Researcher: How does the starting nanobody sit on its target, a DUF721 domain-containing protein from Flavobacteriales?

Target: MFAFMKSNREPYAGWMMWLQIHYLRSMERNDAKPLKAAIQQFIRAHRMQGKLDEVDVVKAWGVVFGVFVEKQTRSLRLQLDGKLWVKLDSGPLKEELMMAKGKMVDLLNEELGRPLIKEIVIQ

Starting nanobody: QVQLQESGGGLVQAGGSLRLSCAAAGRTLRLIEMGWFRQAPGKEREFVGTMHLRLGFKYYADSVKGRFIISRDNAKNTVYLQMNSLKPEDTAVYYCAADLSKIPGADDYDYWGQGTQVTVSS

The predicted pose of the binder on its target:
Amino acid sequence: MFAFMKSNREPYAGWMMWLQIHYLRSMERNDAKPLKAAIQQFIRAHRMQGKLDEVDVVKAWGVVFGVFVEKQTRSLRLQLDGKLWVKLDSGPLKEELMMAKGKMVDLLNEELGRPLIKEIVIQ
Amino acid sequence: QVQLQESGGGLVQAGGSLRLSCAAAGRTLRLIEMGWFRQAPGKEREFVGTMHLRLGFKYYADSVKGRFIISRDNAKNTVYLQMNSLKPEDTAVYYCAADLSKIPGADDYDYWGQGTQVTVSS
Repeated sequence: MFAFMKSNREPYAGWMMWLQIHYLRSMERNDAKPLKAAIQQFIRAHRMQGKLDEVDVVKAWGVVFGVFVEKQTRSLRLQLDGKLWVKLDSGPLKEELMMAKGKMVDLLNEELGRPLIKEIVIQ
Repeated sequence: QVQLQESGGGLVQAGGSLRLSCAAAGRTLRLIEMGWFRQAPGKEREFVGTMHLRLGFKYYADSVKGRFIISRDNAKNTVYLQMNSLKPEDTAVYYCAADLSKIPGADDYDYWGQGTQVTVSS
């Protein structure tokens, strides 16, 4: 007697789990190569999206904070967890912006059109 | 598309005070930052201070820190420079400058006022 489970219809999470299951089963068959390649291509696309998000954040930084802050900014690094690491040339500017980190997150996400930034860390 | 007008300059004795105004008119919706610069005769333009209009932070050059205060009128697109304990070396033409949120990586402020003269006598 076979138990029938209703599949998860969530477009993203359910599809990912189905891919993992089918990948494992296809490795027991002679045709595992095409499914493995599809999974690896999906992983590469996800990593590329992280790099494209960082470019968008770098552009939003200048648009939102203006010329003075941008000239003082040495580097921006966006982690996949949404943590934005900021290195500034000026200690006094760092002190001023530390007091405004929450507002900075709000302004950046507003410019980006989505909640990509979760936290700003100023070095 | 944005016009900046400085006012409030004049002649003052050393140790005195002046308050400069910079009124922004025109398409001011996207203003991010307004700053103050000064240029003495025969010298290069010098940064004085800036205010970010959305974050509210302020930043000052070392030469004026503690003596000059930037503030704004939220009901009007006007930024002020309160100059206290003035010295003869503060004598210069003072310029207002503004930046908008449309050009990432810009080298300079988008808009500049015509300037107002401040003269501090001994």

Modeller: The structures and binding effects here are all computed, not measured. Numbering runs sequentially along each chain, without an antibody scheme. The binder covers a largely helical, hydrophobic surface. Its CDR2 lies against target F65, F68 and residues from S90 to E110, while framework F47 also meets target F68. CDR1 contacts the target between F65 and F68, and CDR3 runs from target V63 to K71.

Researcher: What does S101R do in CDR3?

Modeller: Binder S101 rests against target V63. With arginine, predicted affinity rises, and this becomes the best design so far. R101 keeps that contact and reaches target E111 with a salt bridge, the likely source of the gain. Binder Y109 also comes against target V67.

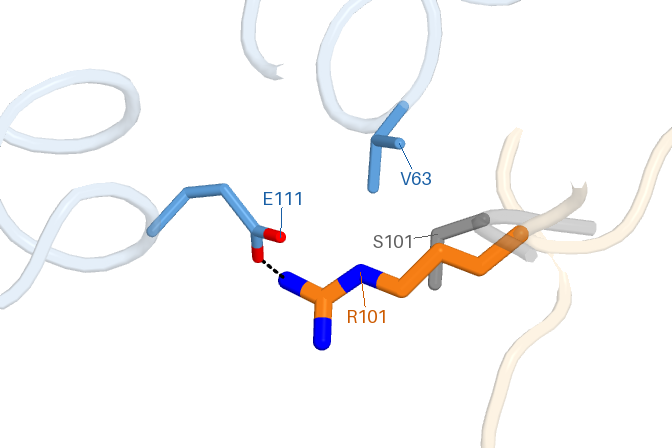
S101R beside target V63 and E111, with the old side chain gray, the new one orange and target residues blue. In every panel, a dashed line is a polar contact in that particular model; a bond that most other predictions lack is treated as absent in the text.

Researcher: With R101 kept, what about D107S?

Modeller: Binder D107 hydrogen-bonds to target K71 through its backbone. The swap is predicted to be harmless, but is not adopted. Serine makes the same bond, so the carboxylate seems dispensable.

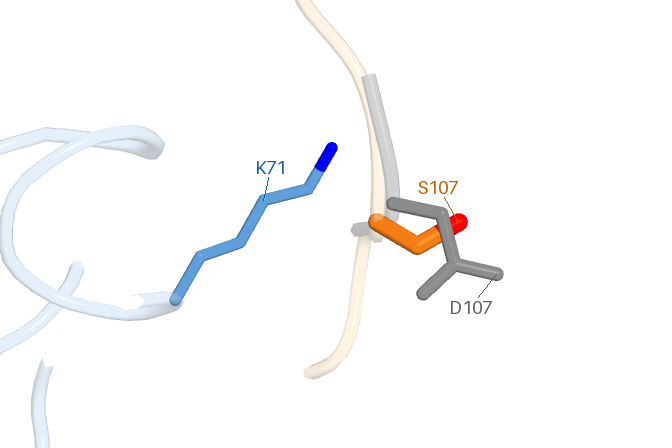
D107S beside target K71.

Researcher: And A106G next door?

Modeller: Binder A106 only grazes target V67 and E70. The prediction hardly moves, and alanine stays. Glycine is just as peripheral, suggesting that the methyl group contributes little.

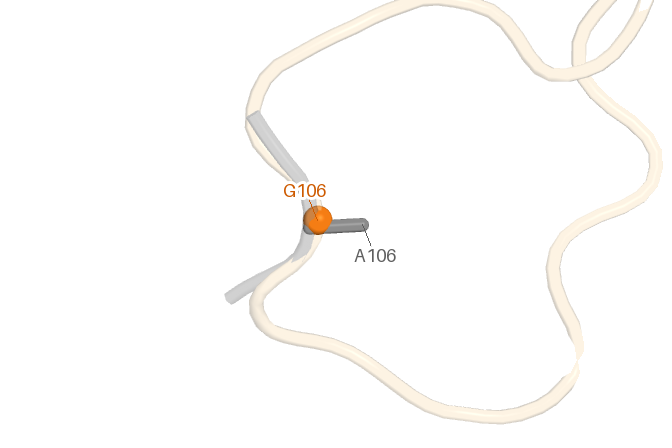
A106G, with no target residue near enough to draw.

Researcher: What happens with R54I in CDR2?

Modeller: Binder R54 leans on target L107, forms a salt bridge with E110 and has a backbone hydrogen bond to K103. The variant comes out ahead in the prediction and is carried forward. Isoleucine retains only the backbone bond. Nearby, binder H52 shifts its hydrogen bond from the backbone of target V64 to that of F65. Binder I32 and F57 gain contact with target G66 and F68 respectively, while binder E33 loses its bonds to the target backbone. A compact nonpolar side chain may let the loop settle in a way that outweighs the salt bridge.

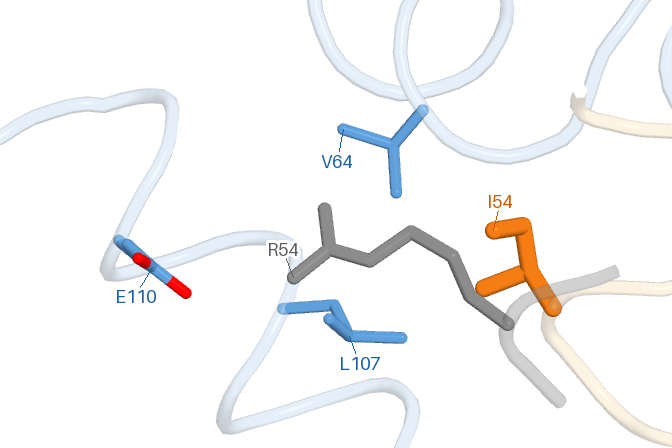
R54I with target V64, L107 and E110.

Researcher: Building on S101R/R54I, how does E33M fare?

Modeller: Binder E33, in CDR1, lies against target F68. The predicted loss is large, so glutamate stays. No reliable placement emerges for the variant, leaving no contacts to interpret. Glutamate bonds to the target backbone in several related models, an option methionine would probably remove.

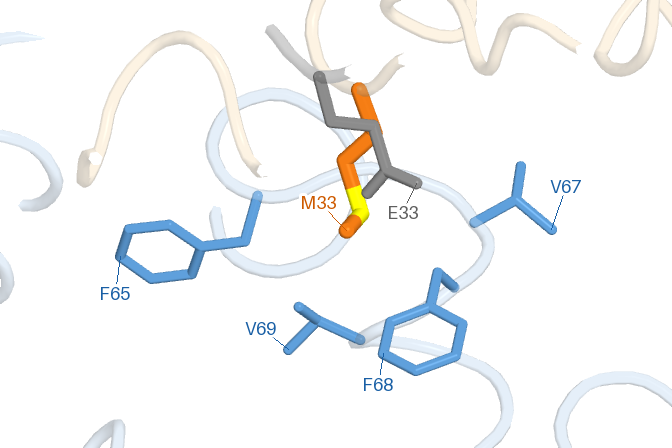
E33M with target F65, V67, F68 and V69.

Researcher: What about its neighbour, with I32K?

Modeller: Binder I32 touches target F65 and G66. Predicted affinity falls sharply, and the swap is dropped. Lysine instead contacts target V63 and bonds to its backbone, while binder R101 loses its salt bridge to target E111. The new contacts apparently cannot repay the lost packing and charge pairing.

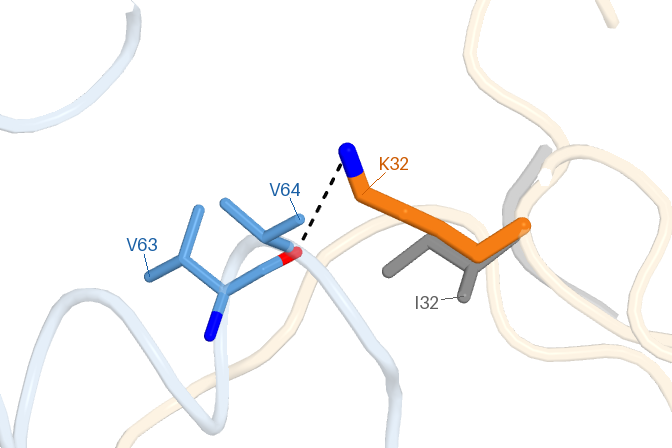
I32K near target V63 and V64, with the old binder laid onto the new pose.

Researcher: How does I54V compare?

Modeller: Binder I54 has just its backbone bond to target K103. The two designs are about level in the prediction, and isoleucine remains. Valine keeps the bond and is also nonpolar and branched near the backbone, which may be what matters here.

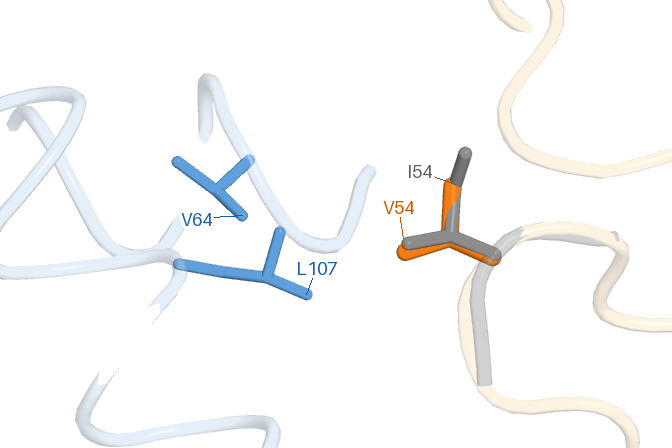
I54V with target V64 and L107.

Researcher: And I54Q?

Modeller: Again the starting point is isoleucine's backbone bond to target K103. This variant comes out behind in the prediction and is set aside. Glutamine keeps the bond and touches target L107, but neighbouring contacts revert to the arrangement seen with arginine, including binder H52 bonding to target V64. Long polar side chains seem to favor a poorer seating of the loop, despite touching more themselves.

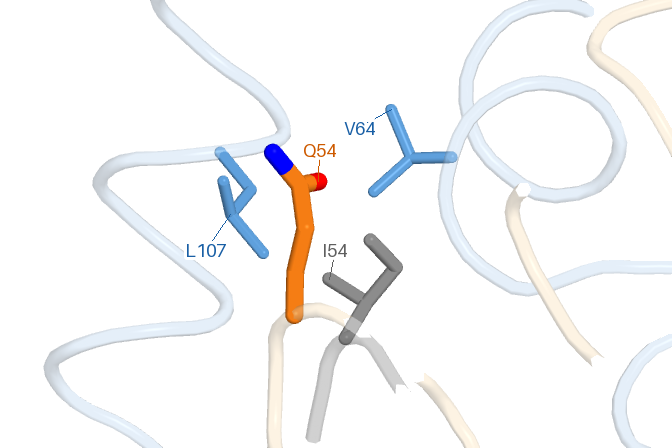
I54Q with target V64 and L107.

Researcher: What does Y59W do?

Modeller: Binder Y59, in CDR2, sits against target F68, S90, P92 and L93 and hydrogen-bonds to S90. Tryptophan is predicted to be very harmful and is not kept. The complex has no dependable pose, so crowding by the larger ring is only a plausible explanation.

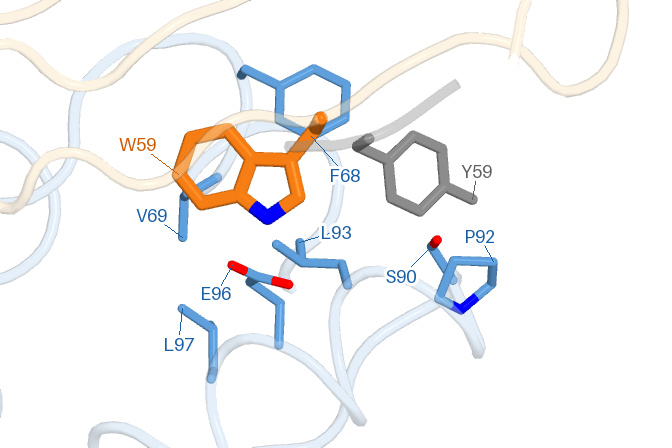
Y59W among target F68, V69, S90, P92, L93, E96 and L97.

Researcher: What about D99N in CDR3?

Modeller: Binder D99 contacts target G66 and V67 and hydrogen-bonds to the V67 backbone. The swap brings a large predicted loss, so aspartate stays. Asparagine still touches target V67 but loses the bond, and CDR1 loses packing against target G66 and F68. A charged carboxylate is probably the better partner for that backbone NH.

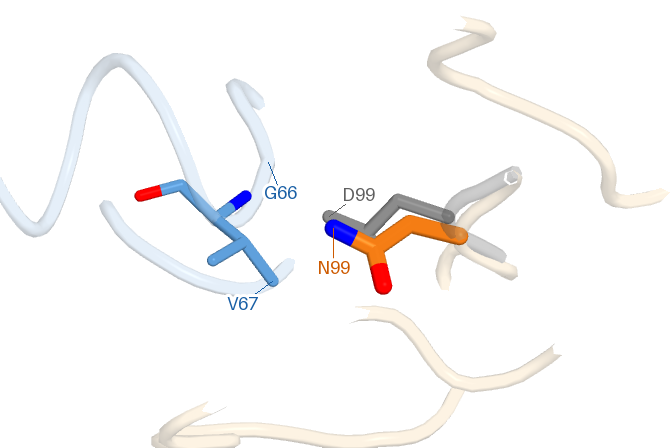
D99N beside target G66 and V67.

Researcher: How does I32F turn out?

Modeller: Isoleucine here nestles against target F65 and G66. The variant falls far behind in the prediction and is discarded. It cannot be placed with confidence. Taken with lysine, this suggests the site needs a compact shape as well as hydrophobicity.

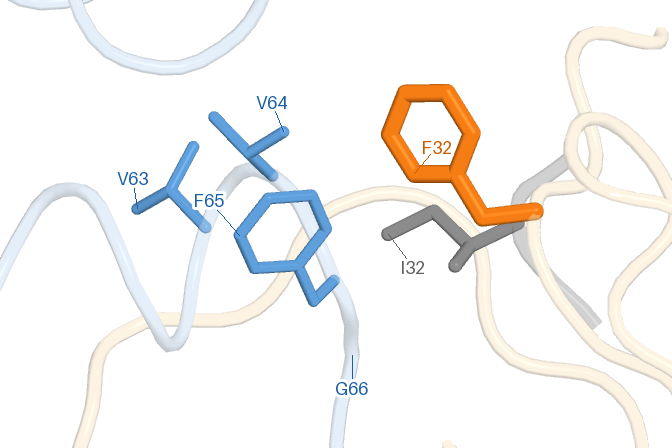
I32F near target V63, V64, F65 and G66, with the variant laid onto the earlier design's pose.

Researcher: And L55W in CDR2?

Modeller: Binder L55 lies against target F65 and M104. Predicted affinity drops steeply, and leucine is retained. There is no trustworthy arrangement to inspect, but tryptophan may be too bulky for this spot between target helices.

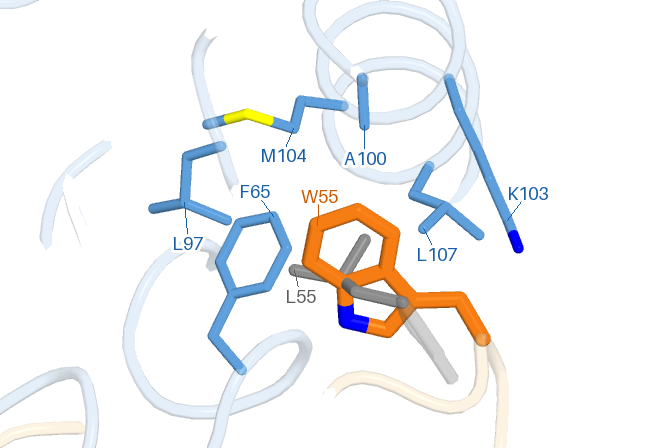
L55W among target F65, L97, A100, K103, M104 and L107.

Researcher: What happens with H52L?

Modeller: Binder H52 both rests on target F65 and bonds to its backbone. Leucine is predicted to be strongly harmful, so histidine stays. The variant's position on the target is uncertain. Leucine's side chain cannot hydrogen-bond, so the likely cost is a lost polar anchor.

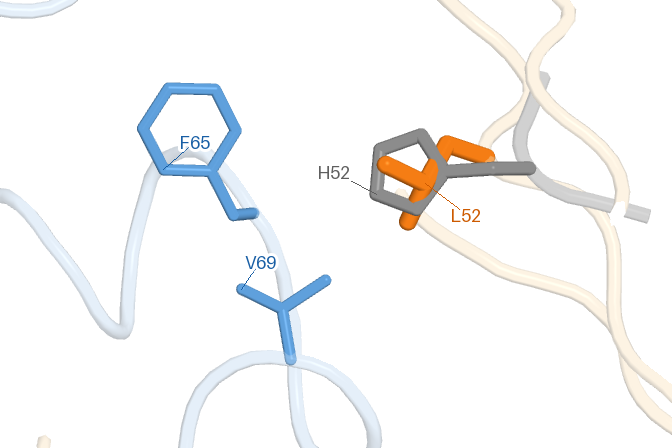
H52L beside target F65 and V69.

Researcher: What about Y59F?

Modeller: Tyrosine contacts target F68, S90, P92 and L93, with a hydrogen bond to S90. Predicted affinity is essentially unchanged, and the swap is not taken up. Phenylalanine preserves the packing without the bond, implying that the hydroxyl adds little.

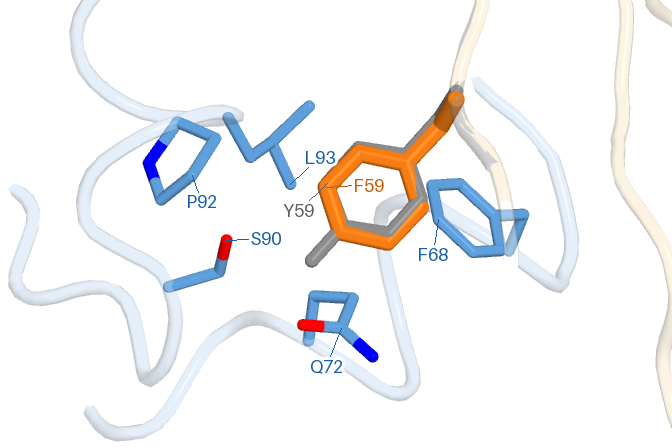
Y59F with target F68, Q72, S90, P92 and L93.

Researcher: And Y59V?

Modeller: This replaces the whole ring spanning target F68, S90, P92 and L93. It is predicted to be harmless, leaving the best design so far as it is. Valine reaches only target F68, while binder E33 regains its bond to that residue's backbone and binder L55 meets target K103. Those adjustments may offset the lost packing.

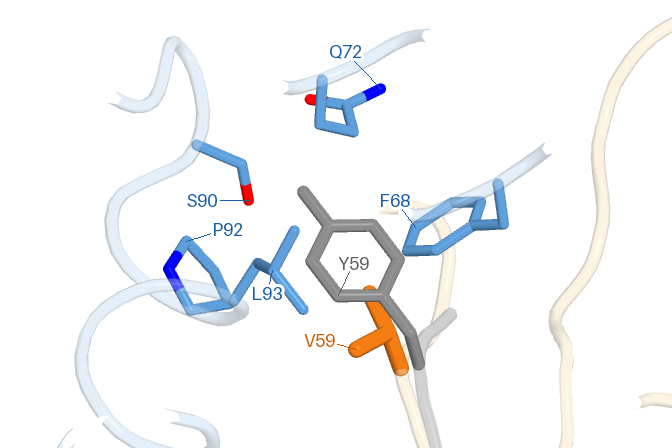
Y59V with target F68, Q72, S90, P92 and L93.

Researcher: How does L55D fare?

Modeller: Leucine's partners are the nonpolar target residues F65 and M104. The predicted loss is severe, and the swap is rejected. No convincing pose emerges, but burying a charge on this greasy patch would probably be costly. Together with tryptophan, it points to a need for a medium-sized hydrophobic residue.

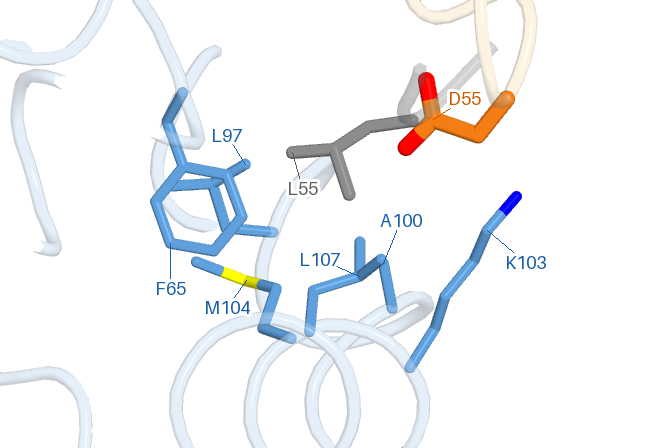
L55D among target F65, L97, A100, K103, M104 and L107, with the variant laid onto the earlier design's pose.

Researcher: What does Y59I do?

Modeller: Binder Y59 still covers target F68, P92 and L93 and bonds to S90. Isoleucine gives a predicted gain and joins the best design so far. It touches target F68 and P92, with the same adjustments at binder E33 and L55 as valine. It may combine valine's compactness with enough reach for target P92. That would fit valine and phenylalanine merely matching tyrosine, and bulky tryptophan doing much worse.

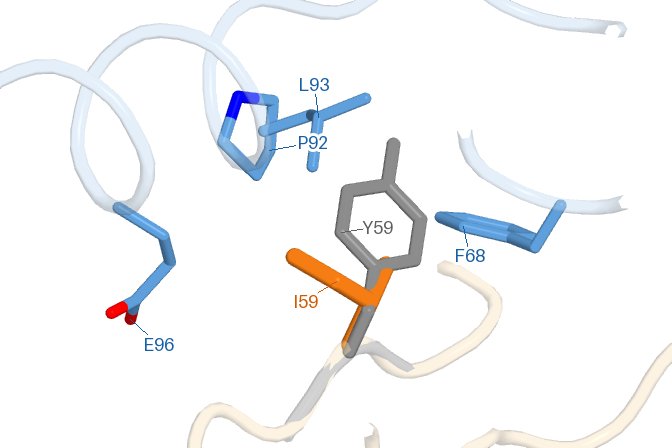
Y59I near target F68, P92, L93 and E96, with the old binder laid onto the new pose.

Researcher: With I59 in place, what about G105H?

Modeller: Binder G105, in CDR3, hydrogen-bonds through its backbone to target E70. The prediction shows no real change, and glycine stays. Histidine keeps that bond, and its side chain appears to add nothing useful.

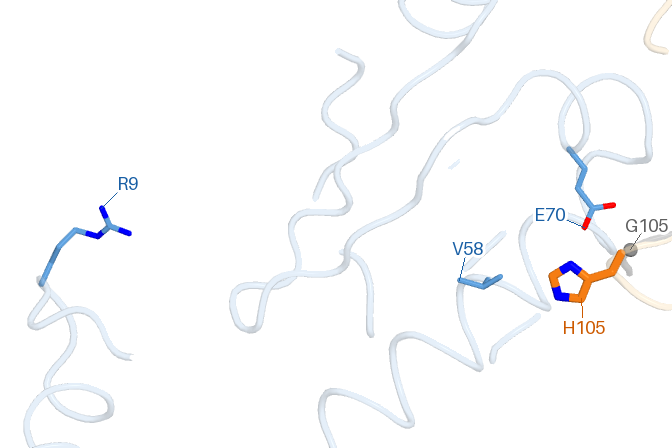
G105H with target R9, V58 and E70.

Researcher: Which design is best overall?

Modeller: It carries R54I/Y59I/S101R: QVQLQESGGGLVQAGGSLRLSCAAAGRTLRLIEMGWFRQAPGKEREFVGTMHLILGFKIYADSVKGRFIISRDNAKNTVYLQMNSLKPEDTAVYYCAADLRKIPGADDYDYWGQGTQVTVSS

It comes out far ahead of the starting design in the prediction, although confidence in its modelled interface is only moderate.

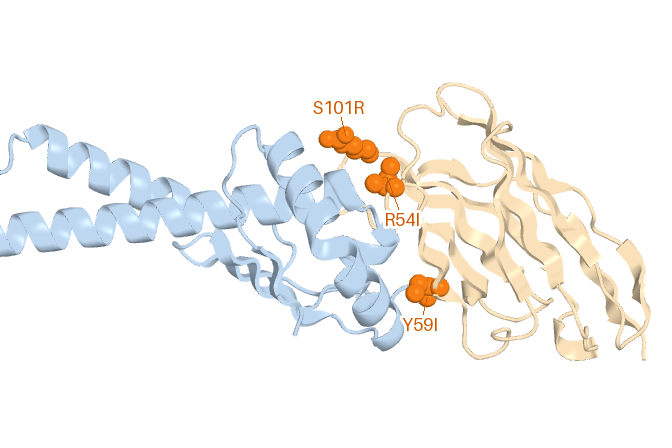
The whole final complex, with the target pale blue, the binder pale orange and the side chains changed by R54I/Y59I/S101R as orange spheres.

Researcher: What does this target want from a binder?

Modeller: The predictions favor snug hydrophobic packing around target F65 and F68. Binder I32 and L55 cover the former, and F47, T50 and I59 the latter, while binder F57 lies along target L93, E96 and L97. Isoleucine does best of the residues tried at binder position 59, and isoleucine or valine suits 54.

They also favor polar side chains that meet the target's backbone, namely binder E33, H52 and D99, and an arginine at 101 that can reach target E111. Binder positions 105 to 107 contribute mainly through their backbone or hardly at all, and tolerate the swaps tried.

The changes to avoid, on these predictions, are phenylalanine or lysine at binder position 32, tryptophan at 55 or 59, aspartate at 55, long polar side chains at 54, and swaps that weaken hydrogen bonding at 33, 52 or 99.